The nanobody in this study covers a patch of Exosporium protein C from Paenibacillus where strands meet loops. The strands present threonines, valines, a phenylalanine and a glutamate, and a neighboring loop adds an aspartate, an alanine and a proline. Every structure and change in binding described here comes from computation, not experiment.

Target: MPSVINYNSARLNNVPDGTILTITSDAPQLLLTMGIYVSAPVSSLEIMSTIGTETPVEPTLLTGTVVVDTVEQGAARMFVDPPNSVVLSFHTILQNLPVGHHVIQLFVSTIDSDIGLGGPVTMSAWVLA

Starting nanobody: DVQLVESGGGLVHPGGSLRLSCAASGRTSSLGVMGWFRQAPGKDREFVAAIIWSDDSTYYADSVQGRFTISRDNDKNSVYLQMNSLKPEDTAVYYCAAKKAPYNFFDPEAMDYWGRGTQVTVSS

Numbering runs sequentially along each chain and follows no antibody scheme. All substitutions are in the nanobody, and each mutant is made from and compared with the working design, the best one so far.

## Mutant 1: K100→R + N104→D

In CDR3, K100 grazes target D26, A27 and P28. N104 makes a backbone hydrogen bond with target T70 and bonds to both the backbone and side chain of E72. The predicted effect on binding is neutral, so the working design stays.

R100 reaches no further than lysine did. D104 keeps the bonds to the target's backbone and rests against V71 and E72, but trades the side-chain bond for a nearby like charge. The backbone bonds may be what counts here.

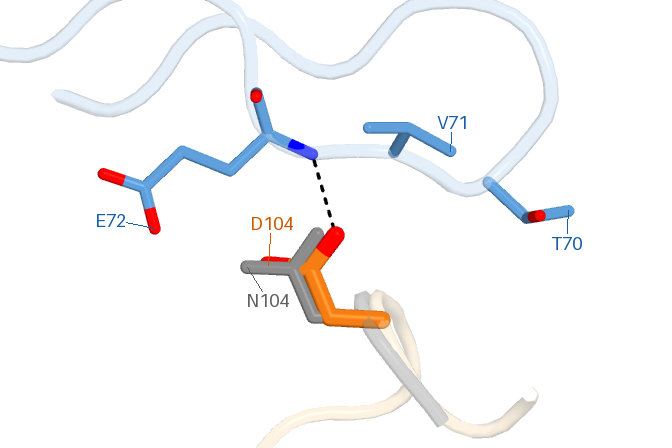
N104→D beside target T70, V71 and E72, with the old side chain gray, the new one orange and target residues blue. These views use one predicted model apiece and draw its polar contacts as dashes; the text goes by what most predictions agree on, which may be fewer bonds.

## Mutant 2: S30→N + Y103→K

S30 in CDR1 brushes target D26 and A27, while Y103 in CDR3 lies across T65, V67, T70, E72 and F107. For this pair, the computed verdict is strongly unfavorable.

No reliable bound pose emerges. A thin, charged lysine is probably a poor replacement for a ring on this largely uncharged surface, though N30 may contribute.

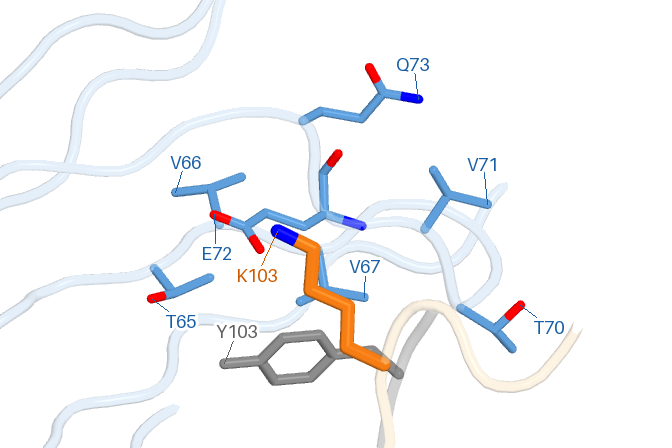
Y103→K overlaid on the working design's pose, near target T65, V67, T70 and E72.

## Mutant 3: P102→V + F105→L

In CDR3, P102 rests on target F107 and F105 on target T70. These substitutions are predicted to weaken binding severely.

The model cannot place the mutant with confidence. Both new residues are hydrophobic, so greasiness alone seems insufficient. Proline's rigidity or phenylalanine's flat face may be needed.

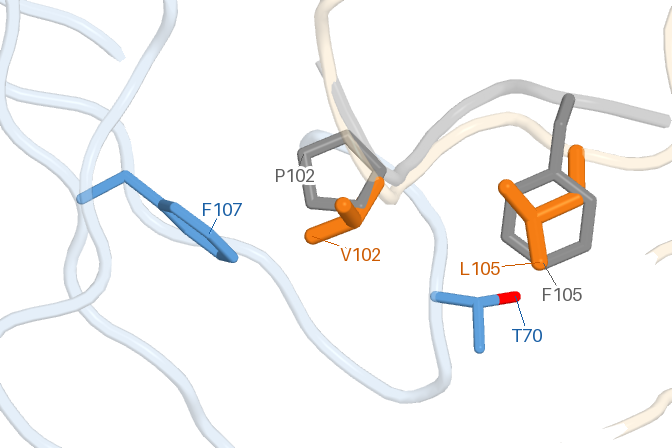
P102→V + F105→L with target T70 and F107.

## Mutant 4: A101→G + Y103→T + N104→D

A101 in CDR3 sits against target P28, Y103 spans the strands, and N104 bonds to target T70 and E72. By the model's reckoning, this is a much weaker binder than the working design.

Its pose is uncertain. D104 was tolerated in mutant 1, so suspicion falls on the other two substitutions, which both remove packing surface.

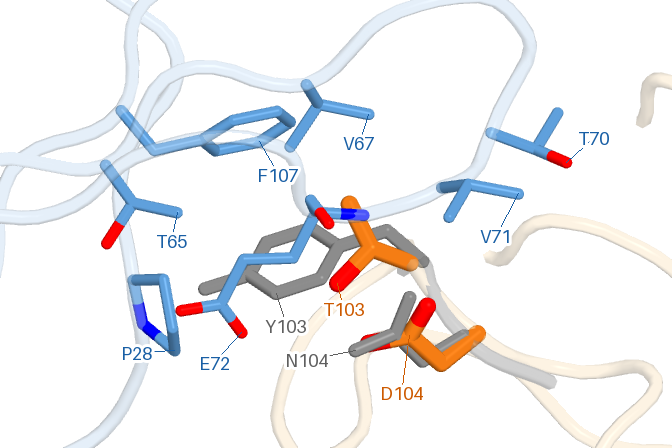
Y103→T + N104→D overlaid on the working design's pose, near target T65, V67, T70, E72 and F107.

## Mutant 5: S30→D + Y103→F

S30 lightly touches target D26 and A27, and Y103 lays its ring on the strands. In predicted binding, the mutant parallels the working design, which is retained.

F103 keeps tyrosine's contacts and adds target P28, suggesting that the ring matters more than the hydroxyl. D30 leans on target A27 but brings a like charge near D26, while the nanobody's K100 gains a salt bridge to that aspartate. Gains and costs may cancel.

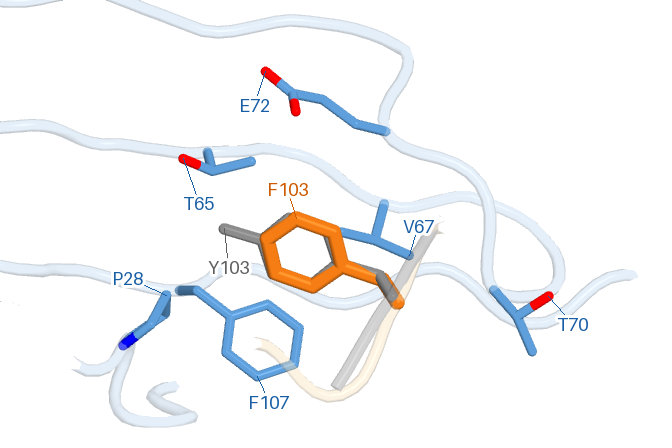
Y103→F with target P28, T65, V67, T70, E72 and F107.

## Mutant 6: R27→S + A101→M

R27 in CDR1 forms a salt bridge with target D26, and A101 meets target P28. The predicted effect on binding is highly unfavorable.

S27 makes no lasting contact, and M101 finds no partner beyond target P28. The lost salt bridge could explain the drop, as could a poor fit of methionine in alanine's place.

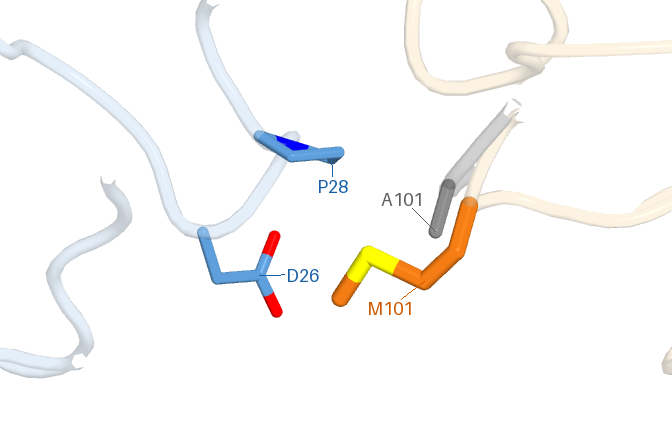
A101→M beside target D26 and P28.

## Mutant 7: Y59→R + Y103→D + N104→G

Y59 in CDR2 leans on target T70, Y103 covers the strands, and N104 bonds to target T70 and E72. The computed verdict goes heavily against this trio.

No convincing complex forms in the model. D103 would replace the ring with a negative charge near target E72, and G104 could loosen the loop, but the three effects cannot be separated.

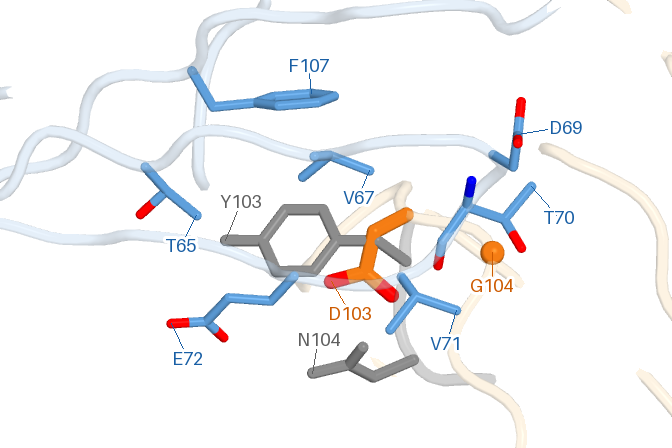
Y103→D + N104→G overlaid on the working design's pose, near target T65, V67, T70, E72 and F107.

## Mutant 8: S30→G + A101→G

S30 skims target D26 and A27, and A101 presses its methyl group against P28. Removing both side chains is predicted to weaken binding.

G30 keeps the same faint contacts, but G101 only grazes target P28. Lost packing is a plausible cause, along with the flexibility that glycine adds to both loops.

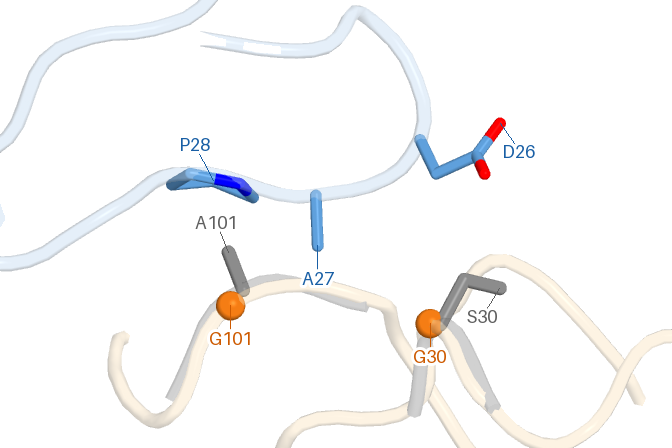
S30→G + A101→G with target D26, A27 and P28.

## Mutant 9: R27→K + K100→M + Y103→N

R27 pairs with target D26, K100 lies at the edge of that same loop, and Y103 covers the strands. The model rates this a far weaker binder than the working design.

It finds no dependable pose. K27 preserves the charge, but M100 removes one near target D26, and small, polar N103 probably cannot cover what a ring did.

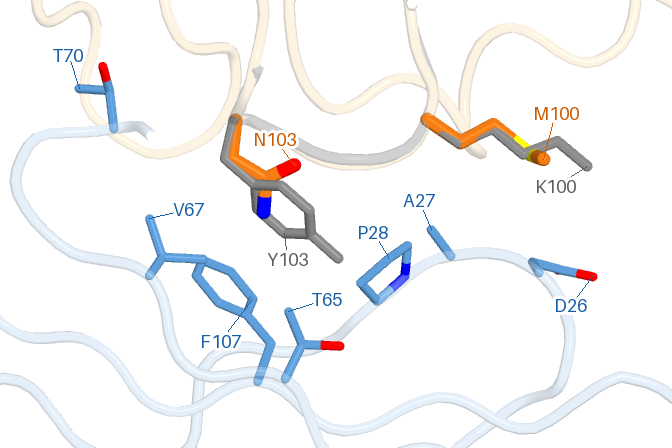
Y103→N + K100→M overlaid on the working design's pose, near target D26, P28, V67 and F107.

## Mutant 10: Y59→F + K100→L + P102→R

Y59 contacts target T70, K100 grazes D26 through P28, and P102 sits on F107. In predicted binding, the mutant badly underperforms the working design.

F59 still meets target T70, L100 brushes D26 and A27, and R102 lies against L30 and F107. These contacts do not explain so large a drop. As in mutant 3, losing proline may disturb the shape of CDR3.

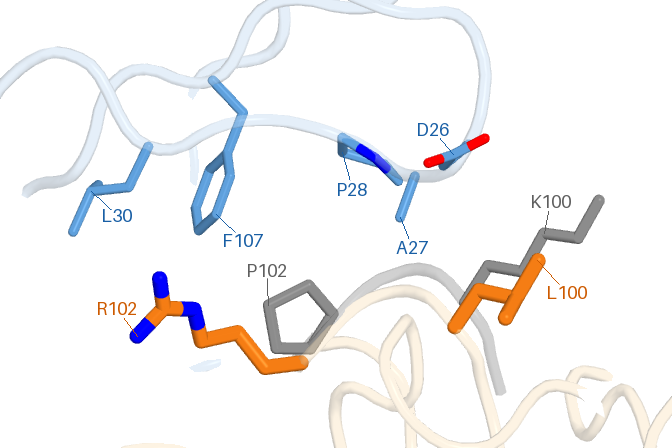
P102→R + K100→L with target D26, A27, P28, L30 and F107.

## Mutant 11: K100→R + N104→D + F106→R

K100 skims the target's D26 loop, N104 bonds to target T70 and E72, and F106 in CDR3 makes only glancing contact with T70. The predicted effect is favorable, and all three substitutions enter the working design.

R106 hydrogen-bonds to target T70, R100 now bonds to the backbone of D26, and D104 keeps its backbone bonds. Mutant 1 differs only in lacking F106→R, so that substitution makes the difference in this setting. Arginine's long, polar side chain seems to reach a hydrogen bond that phenylalanine cannot make.

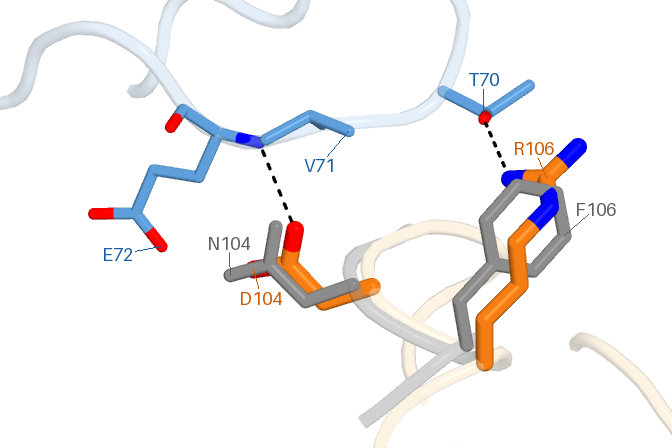
N104→D + F106→R with target T70, V71 and E72.

## Mutant 12: A101→L + Y103→G

A101 rests on target P28, and Y103 stretches from T65 to F107 across the strands. Against the new working design, the computed verdict is sharply unfavorable.

No trustworthy pose remains. Glycine removes the ring entirely, and leucine may be too bulky beside target P28.

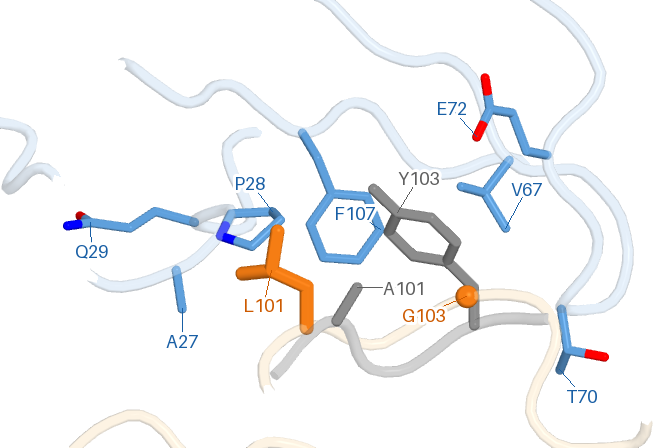
Y103→G + A101→L overlaid on the working design's pose, near target P28, V67, T70, E72 and F107.

## Mutant 13: S30→I + A101→I + D104→E

S30 now sits against target D26, A101 meets P28, and D104 bonds to the backbone of T70 and E72. These substitutions are expected to weaken binding greatly.

The model settles on no clear pose. All three side chains grow, so crowding is plausible, and glutamate may also push its charge closer to target E72.

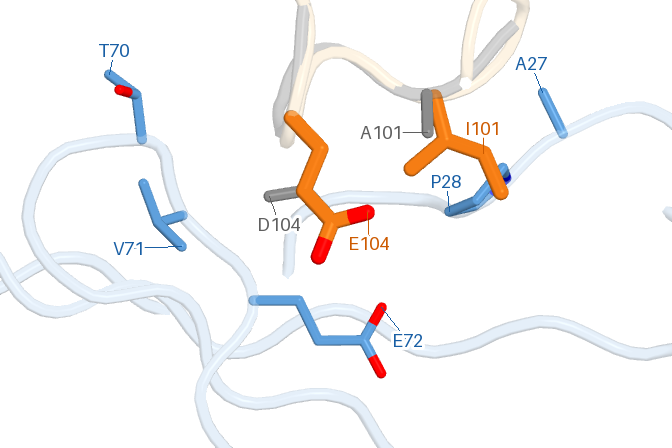
D104→E + A101→I overlaid on the working design's pose, near target A27, P28, T70, V71 and E72.

## Mutant 14: S57→T + Y103→W

S57 in CDR2 has no stable contact with the target, while Y103 covers target T65, V67, T70, E72 and F107. By the model's reckoning, this is a stronger binder, and it becomes the working design with both substitutions.

W103 gives up target T70 but reaches P28 and hydrogen-bonds to E72. The nanobody's R100 and P102 also settle onto target P28, and R100 bonds to the backbone of T110. Meanwhile A101 loses its packing on target P28, and D104 its packing on E72.

T57 stays out of contact, so tryptophan's broader ring and its hydrogen-bond donor are the likelier cause, though neither substitution is tested alone.

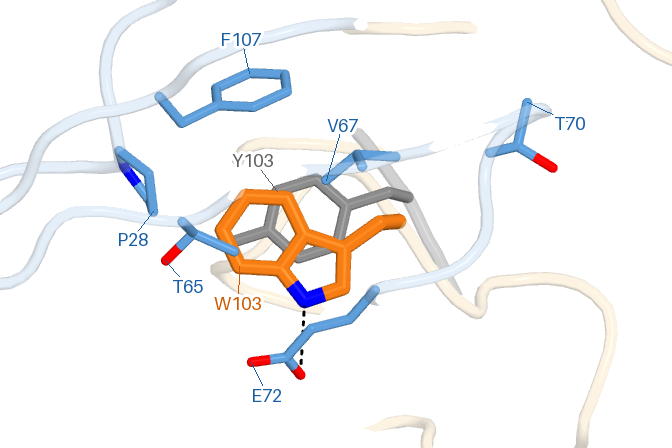
Y103→W with target P28, T65, V67, T70, E72 and F107.

## Mutant 15: S30→K + D104→Y

S30 brushes target D26 and A27, and D104 holds the backbone of T70 and E72 despite the latter's like charge. In predicted binding, the mutant falls far behind the working design.

On charge alone both substitutions look sensible, yet no confident placement is found. Tyrosine may be too large for the close backbone approach at 104, although K30 could share the blame.

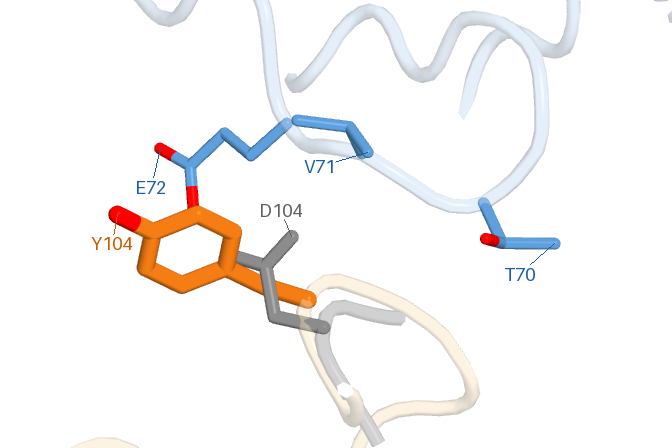
D104→Y beside target T70, V71 and E72.

## Mutant 16: M34→V + K99→R

Neither M34 in CDR1 nor K99 in CDR3 has a steady contact with the target. The predicted effect is neutral, and neither substitution is kept.

The new side chains also stay out of contact. R100 loses its packing on target P28 and its bonds to the backbone of S25 and D26, which suggests those contacts are not essential.

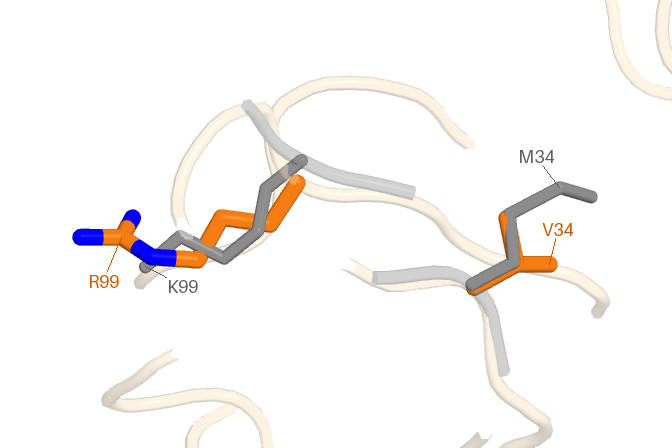
M34→V + K99→R, with no target residue close enough to draw.

## What the target wants

The best design overall is mutant 14, carrying S57→T + K100→R + Y103→W + N104→D + F106→R. It has a confidently modelled interface and is predicted to bind far better than the starting nanobody.

Final nanobody: DVQLVESGGGLVHPGGSLRLSCAASGRTSSLGVMGWFRQAPGKDREFVAAIIWSDDTTYYADSVQGRFTISRDNDKNSVYLQMNSLKPEDTAVYYCAAKRAPWDFRDPEAMDYWGRGTQVTVSS

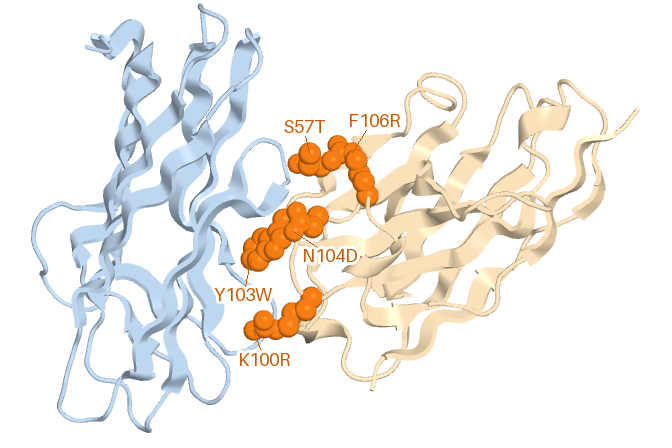
The final complex, with the target pale blue, the nanobody pale orange and side chains that differ from the start as orange spheres.

The predictions favor an interface carried by CDR3, with an aromatic ring at 103 over target T65, V67, E72 and F107. Tyrosine and phenylalanine both serve, and the best design uses tryptophan. At 104 they favor asparagine or aspartate, held close to the backbone of target T70 and E72.

Around target T70, the favored arrangement has the nanobody's Y59 and F105 for packing and R106 for a hydrogen bond. At the target's D26 loop, the final design offers hydrogen bonds from S29 and R100, though arginine at 100 shows no clear advantage of its own.

The predictions argue against non-aromatic residues at 103, against glycine, glutamate or tyrosine at 104, and against replacing A101 or P102, the proline that rests on target P28 and F107. Every mutant that alters R27 also fares poorly. These warnings all come from combined substitutions, so they are firmest where the pattern repeats, above all at 103.